# Side-chain swaps in an antibody Fv against dihydrofolate reductase

The target is dihydrofolate reductase, whose residues appear without a prefix: MVRPLNCIVAVSQNTGIGKNGDLPWPPLRNEYRYFQRMTTTSSVEGKQNSVIMGRKTWFSIPEKNRPLKDRINIVLSRELKEPPQGAHFLARSLDEALKLIEQPELTNKVDMVWIVGGSSVYKEAMNKPGHLRLFVTRIMQEFESDTFFPETDFEKYKLIPNLYLMPFSF

The starting Fv has heavy (H:) and light (L:) chains, each numbered sequentially: VH: EVQLQQSGTVLARPGTSVKMSCKASGYSFTKYVHHWVKQRPGQGLEWIGSILLLFNTINYKQKFKGKAKLTAVTSASTAYMEVNSLTNEDSAVYYCTRSSYTRGIAYWGQGTLVTVSA VL: DIQMTQTTSSLSASLGDRVTIGCRASQDIRDWLNWYQQKPDGAVRLLIYYADSLESGVPSRFSGSGSGTHFSLTISNLEQEDIGTYFCHQQASLIRTFGSGTKLEIK

Modelled complex:
Amino acid sequence: MVRPLNCIVAVSQNTGIGKNGDLPWPPLRNEYRYFQRMTTTSSVEGKQNSVIMGRKTWFSIPEKNRPLKDRINIVLSRELKEPPQGAHFLARSLDEALKLIEQPELTNKVDMVWIVGGSSVYKEAMNKPGHLRLFVTRIMQEFESDTFFPETDFEKYKLIPNLYLMPFSF
Amino acid sequence: EVQLQQSGTVLARPGTSVKMSCKASGYSFTKYVHHWVKQRPGQGLEWIGSILLLFNTINYKQKFKGKAKLTAVTSASTAYMEVNSLTNEDSAVYYCTRSSYTRGIAYWGQGTLVTVSA
Amino acid sequence: DIQMTQTTSSLSASLGDRVTIGCRASQDIRDWLNWYQQKPDGAVRLLIYYADSLESGVPSRFSGSGSGTHFSLTISNLEQEDIGTYFCHQQASLIRTFGSGTKLEIK
């Protein structure tokens, strides 16, 4: 059985996901609480979910909130030689992160795999064969943005209920 | 630079125990899997077991359960292996190694020679 | 445990030759197969990981292939420094295993 990938993202009406290294919209408490609940909740006793993010997304998280609590934090970077302080693992690409999760030492400790940004990591995940679930929260306003969710042919996806999200991507 | 510095040669008598050390430097000690590998004279490589401190997990090949004990001292970045009830079959070079999580065992210590003589 | 079989225990070849070393797993290990070189002085070096990925700093004359249960290491344009013993190694299980090794000599 291949573990499905779960992308979680909040997008504005104009598909924005970031502005100047932060969210395009003001803080939304319910979206943050939703993000925490969805990415943290595991249905399997003794397992934790993993979160995979790009280097820029990692450093966009306030230091006091790194690592994301009760989740295995995996940072993607080809430039770094060691996981950033607070992060659990480093991988050079999404494919490498997925092989790391499948290692015998980890595969029985990880339940769900969540991709939490940024734009290039979402794009990489969406181009992979296999099961991909998109958890897209639509913020029904336009916001000035400099980072956008990848252009997506949603006809290739079976619709599931949209979930309210606050992404950490830029 | 990743380095694994192992303790020196041991001459031991049958029935005793030996505890060898492996001092790690240049990386986040608890976040990587450390493996121990045995090689008898003129023979191949034999995996003994592994330790991952991040999750407090230790695994042994069946024949080494109760024979070898893997421990570590995080504050000293040092892994240890104790081999008990020594016999001539325990005379070998013992390697301390670290795997790269996304690759195989990329980092090898210089080995500790253990000679058991009656 | 997953058994790793290298049926050829030793090979003798000439400089410039192409050499292929085989390895077989007792069960499907996908591409979770690594190759190591042990020099005569005992030093061990990772050559290939995930069946066909070349480790940084390893000459491109080394290549790996295979998946599932059958794997091979190929050394093209054999050089004097390639003398040593070559081991396959599986990491599909918590209990790792090595093949018995193939000793390569240059005549």
């Amino acid at each position: 059985m291949v573990r499905p990938l779960n992308c979680i993202v909040a997008v504005s009406q104009n598909t924005g996901i970031g502005k100047n290294g932060d969210l395009p919209w003001p803080p939304l408490r319910n979206e943050y609480r939703y993000f925490q609940r969805m990415t943290t909740t595991s249905s399997v006793e003794g397992k934790q979910n993993s979160v995979i993010m790009g280097r820029k997304t990692w450093f966009s998280i306030p230091e006091k909130n790194r690592p994301l609590k009760d989740r295995i934090n995996i940072v993607l970077s080809r430039e770094l030689k060691e996981p950033p302080q607070g992060a659990h693992f480093l991988a050079r690409s999404l494919d490498e992160a997925l092989k790391l999760i499948e290692q015998p030492e980890l595969t029985n400790k990880v339940d769900m795999v969540w991709i939490v940004g940024g734009s290039s990591v979402y794009k990489e995940a969406m181009n992979k064969p296999g099961h991909l679930r998109l958890f897209v929260t639509r913020i029904m306003q336009e916001f000035e943005s400099d980072t956008f969710f990848p252009e997506t042919d949603f006809e290739k996806y079976k619709l599931i209920p949209n979930l309210y999200l606050m992404p950490f991507s830029f | 630079e990743v380095q694994l510095q192992q303790s020196g040669t041991v001459l031991a008598r049958p029935g005793t125990s030996v505890k060898m050390s492996c001092k790690a430097s240049g990386y986040s000690f608890t976040k990587y899997v450390h493996h121990w590998v045995k090689q008898r004279p003129g023979q191949g490589l034999e995996w003994i077991g592994s330790i991952l401190l991040l999750f407090n997990t230790i695994n042994y090949k069946q024949k080494f359960k109760g024979k070898a004990k893997l421990t570590a001292v995080t504050s000293a970045s040092t892994a240890y292996m104790e081999v008990n009830s020594l016999t001539n079959e325990d005379s070998a070079v013992y390697y301390c190694t670290r795997s790269s999580y996304t690759r195989g065992i990329a980092y090898w210590g210089q080995g500790t020679l253990v000679t058991v003589s009656a | 445990d997953i058994q790793m079989t290298q049926t050829t225990s030793s090979l003798s070849a000439s400089l410039g030759d192409r050499v292929t070393i085989g390895c077989r797993a007792s069960q499907d290990i996908r591409d979770w197969l690594n190759w190591y070189q042990q020099k005569p002085d005992g030093a061990v070096r990772l050559l290939i990981y995930y069946a066909d990925s070349l480790e940084s700093g390893v000459p491109s004359r080394f290549s790996g292939s295979g998946s599932g249960t059958h794997f091979s290491l190929t050394i093209s344009n054999l050089e004097q420094e390639d003398i040593g013993t070559y081991f396959c190694h599986q990491q599909a299980s918590l209990i790792r295993t090595f093949g018995s090794g193939t000793k390569l000599e240059i005549k």

All structures and binding outcomes here come from computed models of the complex, not from measurement.

## Step 1: H:Y27A and H:S28R

With H:Y27A and H:S28R, predicted binding falls below that of the starting parent sequence. H:Ser28 makes a backbone hydrogen bond to Glu82, whereas H:Arg28 bonds to the backbone of Pro83. Position H:27 only grazes Glu82 either way. The exchanged bond may be less useful, but neither swap is tested alone.

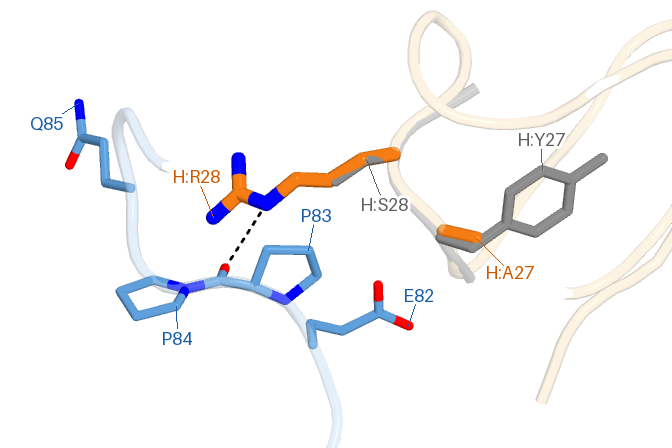
H:Y27A and H:S28R beside Glu82 and Pro83, with old side chains gray, new ones orange and target residues blue. The close-ups each come from a single predicted structure, whose polar contacts are dashed; the text counts only contacts that most of the models share.

## Step 2: H:Y101I

The H:Y101I mutant looks like an improvement in the model and becomes the parent sequence. In CDR-H3, tyrosine lies against Phe89 and Leu100, with a backbone hydrogen bond to Gln103. Isoleucine instead fits among Phe89, Gln103, Glu105 and Leu106. H:Arg103 also gains a salt bridge to Glu96, and L:Gln91 a hydrogen bond to Gln103, suggesting that the smaller hydrophobe lets neighboring residues settle closer.

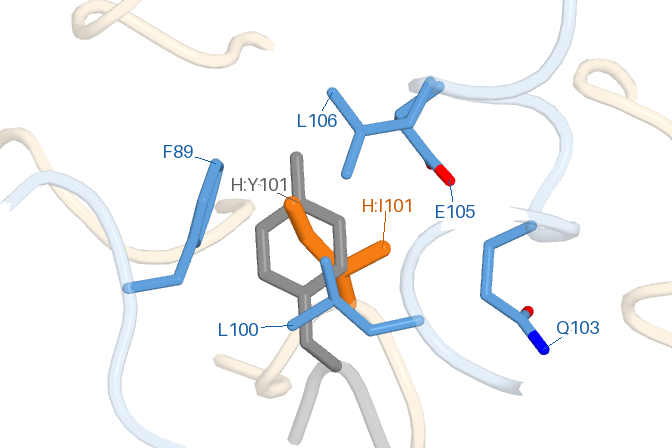
H:Y101I among Phe89, Leu100, Gln103, Glu105 and Leu106.

## Step 3: H:L54R

The predicted effect of H:L54R is to reduce binding sharply. Leucine in CDR-H2 contacts His88 and Phe89; arginine keeps only His88, and H:Ile101 loses Glu105. A charged group is probably a poor substitute for hydrocarbon beside the Phe89 ring.

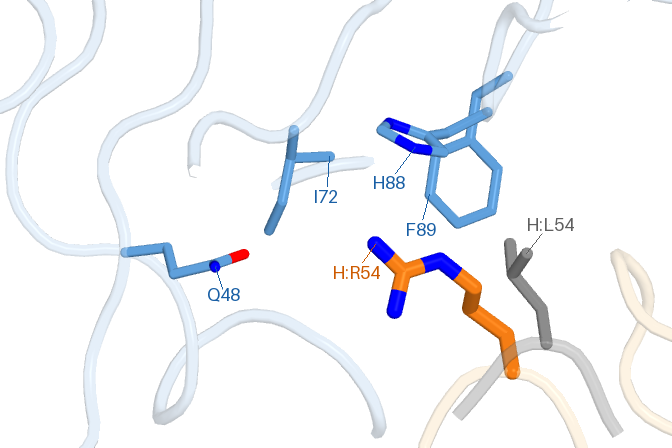
H:L54R near Ile72, His88 and Phe89.

## Step 4: H:V33Y and H:R103E

With H:V33Y and H:R103E, the binder is expected to rank far below the parent sequence. Beforehand, H:Val33 touches Glu105, and H:Arg103 pairs with Glu96 while lying near the like-charged Arg92. The variant cannot be placed reliably on the target, so crowding by tyrosine and repulsion between glutamates remain conjectures.

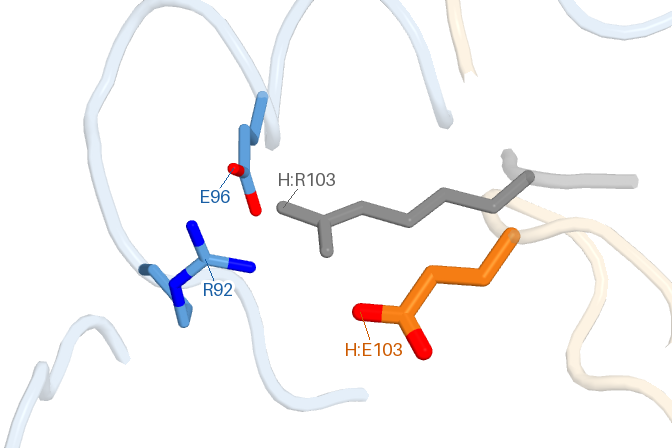
H:R103E with Arg92 and Glu96.

## Step 5: H:L52F and H:T102V

The mutant carrying H:L52F and H:T102V looks like a gain in predicted binding, and both swaps are carried forward. H:Phe52 keeps leucine's contact with Glu105 and adds Phe89. H:Val102 keeps threonine's contact with Leu100 and adds Glu96. Broader nonpolar packing plausibly helps, although the credit cannot be divided between the two.

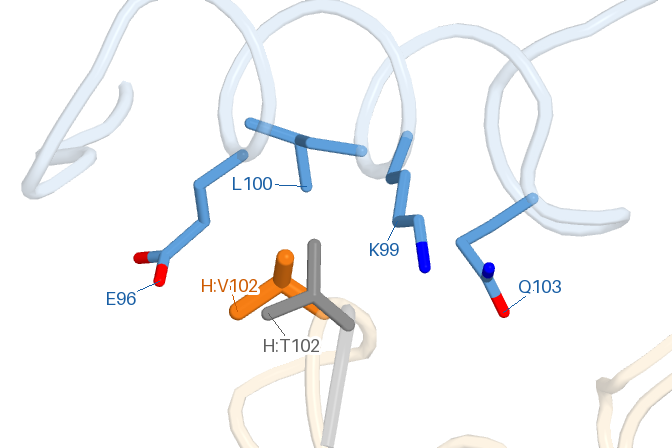
H:T102V beside Glu96, Lys99 and Leu100.

## Step 6: L:R30L and L:Y50P

Together, L:R30L and L:Y50P reduce modelled binding. L:Tyr50 rests against Lys99 and hydrogen-bonds to Gln103, while proline, lacking the aromatic ring and hydroxyl, merely brushes Lys99. L:Leu30 gives up arginine's marginal contact with Glu102. L:Trp32 gains Lys99, but H:Phe55 loses Phe89, and the losses apparently dominate.

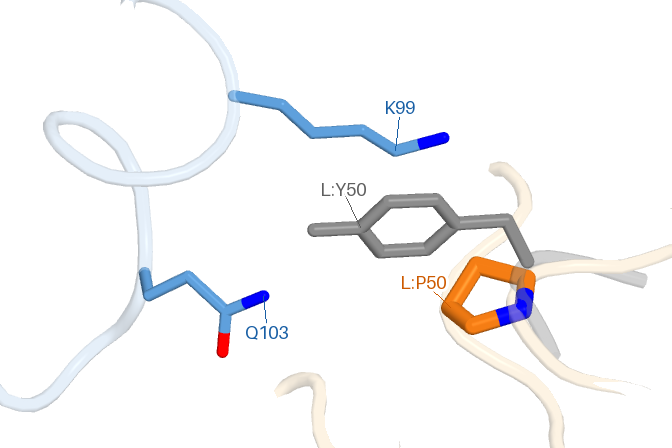
L:Y50P with Lys99 and Gln103.

## Step 7: H:K31R and L:D31S

With H:K31R and L:D31S, the binder is predicted to rank alongside the parent sequence. H:Arg31 preserves lysine's hydrogen bond to the Ala87 backbone and trades Pro83 for His88. L:Ser31 drops the salt bridge to Lys99. H:Val102 and L:Trp32 now meet that lysine, perhaps offsetting both this loss and others at H:Ile101 and H:Arg103. The parent sequence is retained.

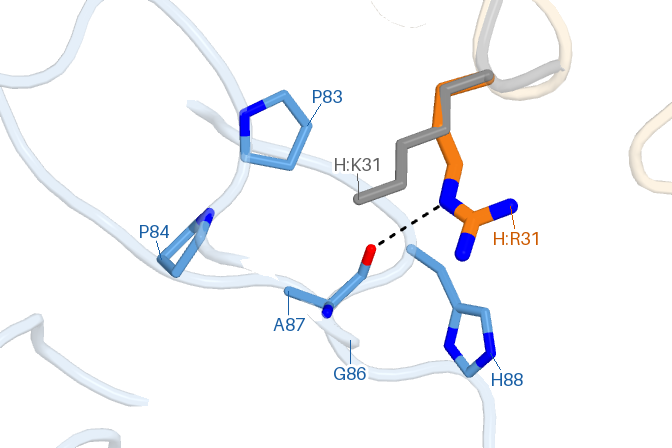
H:K31R near Pro83, Ala87 and His88.

## Step 8: H:F52W and H:S100F

The mutant combining H:F52W and H:S100F looks like a large setback in the model. H:Trp52 adds Leu106 to the Phe89 and Glu105 contacts, while H:Phe100 loses serine's faint touch on Leu100. Elsewhere, packing disappears between H:Tyr32 and Glu82, H:Leu54 and His88, and H:Phe55 and Ile72. The added bulk may displace the surrounding loops.

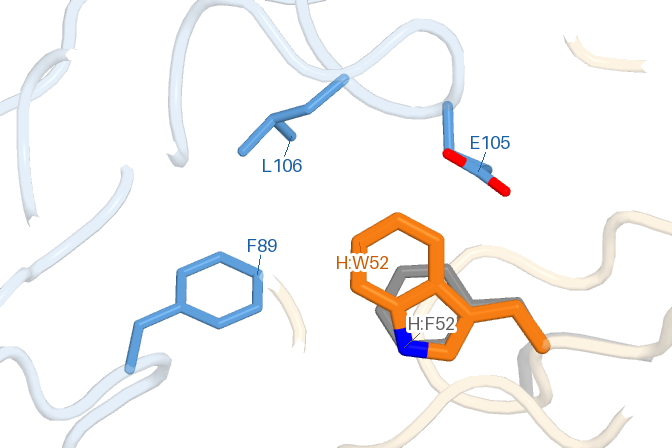
H:F52W with Phe89, Glu105 and Leu106.

## Step 9: H:F52H

H:F52H alone greatly reduces predicted binding. Histidine stays against Glu105 but loses Phe89, and the hydrogen bonds from H:Tyr32 to Glu82 and L:Gln91 to Gln103 vanish. A smaller, more polar ring seems unable to replace phenylalanine on this hydrophobic patch.

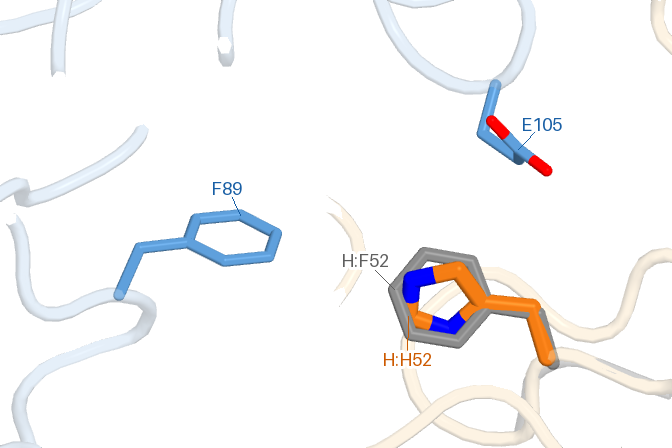
H:F52H beside Phe89 and Glu105.

## Step 10: H:S100Q and L:D31G

With H:S100Q and L:D31G, expected binding is about level with the parent sequence, which stays in place. Neither new residue holds a lasting contact, so the faint touch on Leu100 and the Lys99 salt bridge go. H:Val102 and L:Trp32 again take up Lys99, suggesting that this bridge is replaceable.

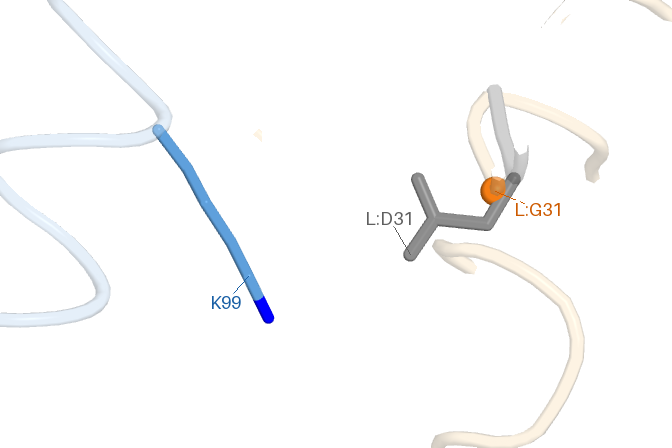
L:D31G with Lys99.

## Step 11: H:Y32R and H:F52V

The mutant bearing H:Y32R and H:F52V looks like a move backward in predicted binding. H:Arg32 replaces tyrosine's hydrogen bond and packing at Glu82 with a salt bridge. H:Val52 reaches Glu105 but no longer Phe89, which H:Phe55 also loses. The new charge pair apparently does not repay the lost aromatic packing.

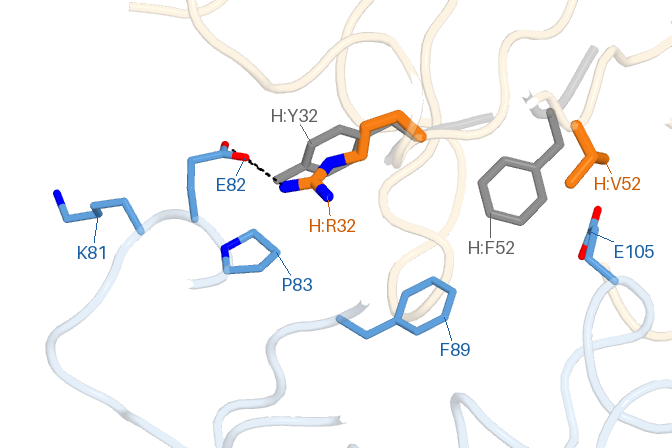
H:Y32R and H:F52V with Glu82, Phe89 and Glu105.

## Step 12: H:V102F and L:L94W

The computed effect of H:V102F with L:L94W is much weaker binding. H:Phe102 keeps Leu100 and leaves Glu96 for Phe89, Gln103 and Glu105. L:Trp94 meets Pro104 and Glu105, just as leucine does. Meanwhile H:Lys31, H:Tyr32 and H:Leu54 lose packing against Pro83, Glu82 and His88, respectively, so the larger rings may pry that edge of the interface open.

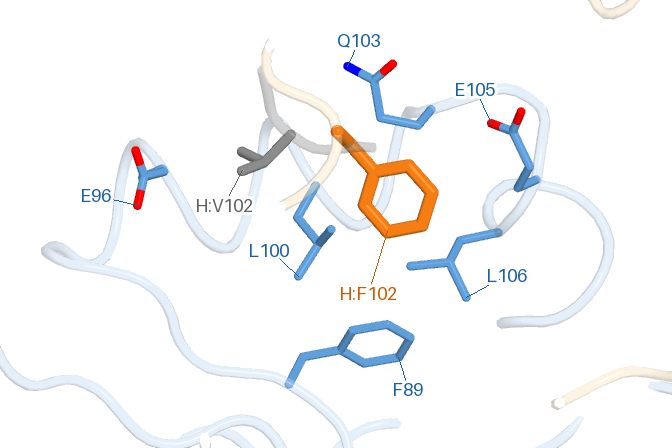
H:V102F among Phe89, Glu96, Leu100, Gln103 and Glu105.

## Step 13: H:I101L and L:Y49R

With H:I101L and L:Y49R, the model ranks the binder alongside the parent sequence, and neither swap is kept. Leucine retains isoleucine's current contacts with Leu100, Glu105 and Leu106, adding Phe89 and Gln103. Framework position L:49 goes from no stable contact to skimming Glu96. Packing lost at H:Tyr32 and H:Phe55 may cancel any gain.

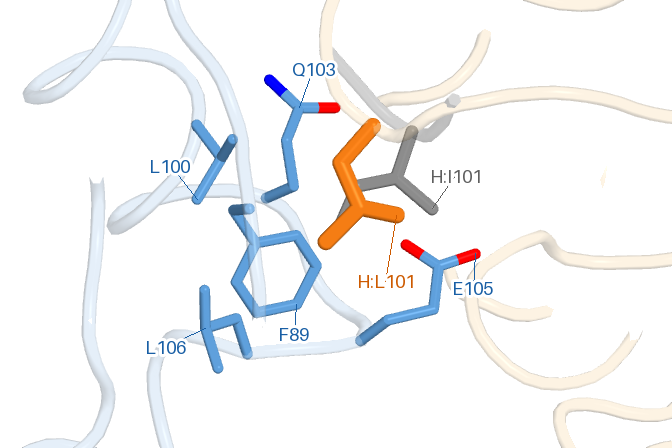
H:I101L among Phe89, Leu100, Gln103, Glu105 and Leu106.

## Step 14: L:S93T

The L:S93T mutant looks like a wash in the prediction and is not adopted. Serine and threonine both only skirt Pro104, as fits a conservative swap at the rim. H:Phe55 loses Phe89 without evident cost.

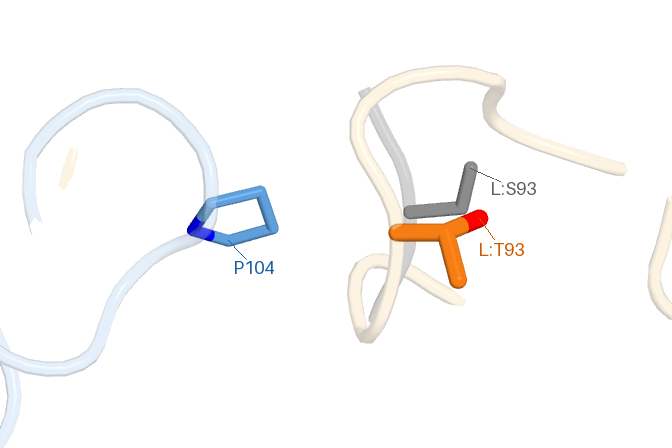
L:S93T beside Pro104.

## Step 15: H:V102R and L:D31W

Combining H:V102R and L:D31W strongly reduces predicted binding. H:Arg102 exchanges packing against Glu96 and Leu100 for a Glu96 salt bridge, while L:Trp31 turns the Lys99 bridge into a glancing contact. H:Lys31, H:Tyr32 and H:Leu54 again lose packing. Since the Lys99 bridge is dispensable in steps 7 and 10, added bulk or the loss of Leu100 is the likelier cause.

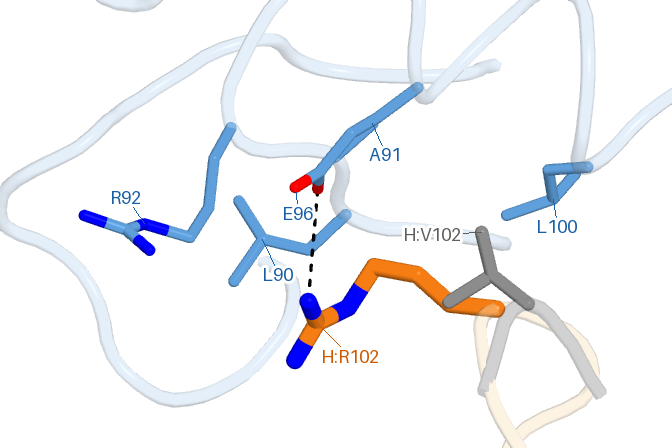
H:V102R near Arg92, Glu96 and Leu100.

## Step 16: H:T57D and H:R103F

With H:T57D and H:R103F, the binder is predicted to rank above the parent sequence, and both swaps are kept. H:Asp57 forms a salt bridge with Lys109, which threonine scarcely reaches. H:Phe103 gives up the Glu96 bridge, removes a positive charge near Arg92, and nestles among Phe89, Leu100, Gln103, Glu105 and Leu106. H:Ile101 shifts from Leu100 and Glu105 to Leu90. Better charge matching and hydrophobic burial may both contribute.

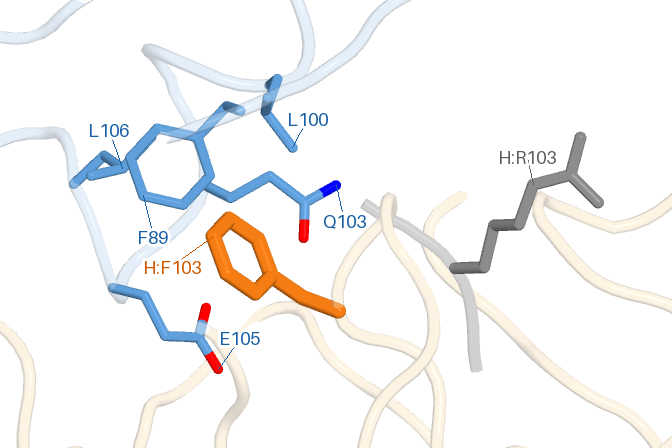
H:R103F among Phe89, Leu100 and Leu106, with the old binder laid onto the new pose.

## Step 17: L:S93Y and L:R96T

The mutant with L:S93Y and L:R96T looks like a setback for modelled binding. L:Tyr93, like serine, hardly reaches Pro104, and L:Thr96 loses arginine's salt bridge to Glu105. H:Phe103 also parts from Phe89 and Leu100. The bridge may help seat the interface, although the paired swaps leave this uncertain.

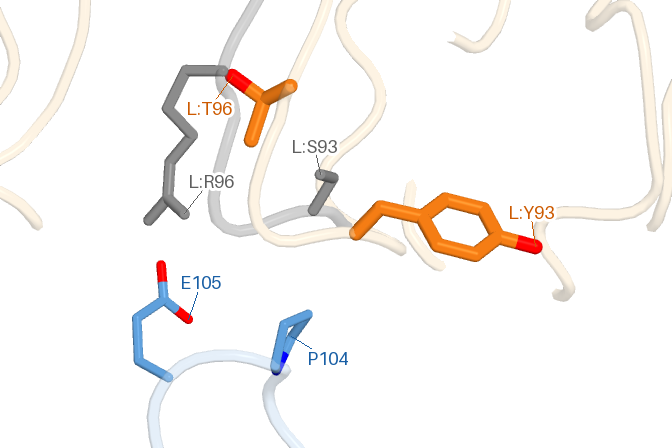
L:S93Y and L:R96T with Pro104 and Glu105.

## The design with H:L52F, H:T57D, H:Y101I, H:T102V and H:R103F

The best design comes from step 16 and has a confidently modelled interface. It is predicted to bind far better than the starting Fv.

Final sequence: VH: EVQLQQSGTVLARPGTSVKMSCKASGYSFTKYVHHWVKQRPGQGLEWIGSIFLLFNDINYKQKFKGKAKLTAVTSASTAYMEVNSLTNEDSAVYYCTRSSIVFGIAYWGQGTLVTVSA VL: DIQMTQTTSSLSASLGDRVTIGCRASQDIRDWLNWYQQKPDGAVRLLIYYADSLESGVPSRFSGSGSGTHFSLTISNLEQEDIGTYFCHQQASLIRTFGSGTKLEIK

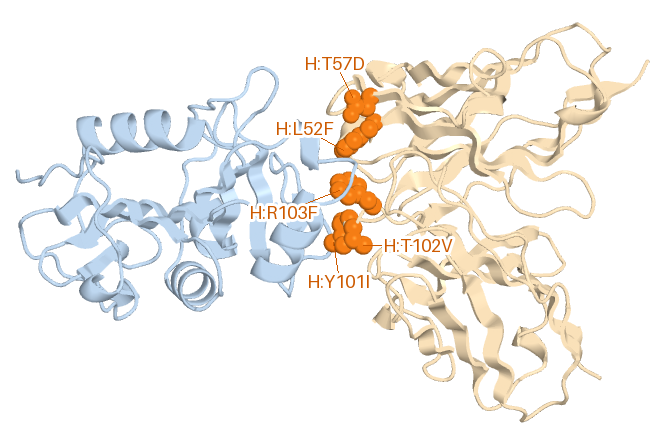
The final complex, with the target pale blue, the binder pale orange and side chains that differ from the start as orange spheres.

## What the target wants from a binder

The predictions favor a nonpolar core over Phe89, Leu100 and Leu106, built from phenylalanines at H:52, H:55 and H:103 and leucine at H:54, with compact aliphatic residues at H:101 and H:102.

Around this core, the favored design matches charges, pairing H:Asp57 with Lys109, L:Arg96 with Glu105 and L:Arg30 with Glu102. H:Lys31 and H:Tyr32 hydrogen-bond to the loop spanning Glu82 to Ala87, while the rings of L:Trp32 and L:Tyr50 cover Lys99. Small residues appear tolerated at L:31, as does threonine at L:93.

The predictions disfavor arginine at H:54 and histidine at H:52. Less certainly, because those swaps come in pairs, they argue against extra bulk at H:52 or H:102, glutamate at H:103, and removing L:Tyr50 or L:Arg96. A new salt bridge or a larger ring is no assurance of better predicted binding, and has to be weighed against the packing lost elsewhere.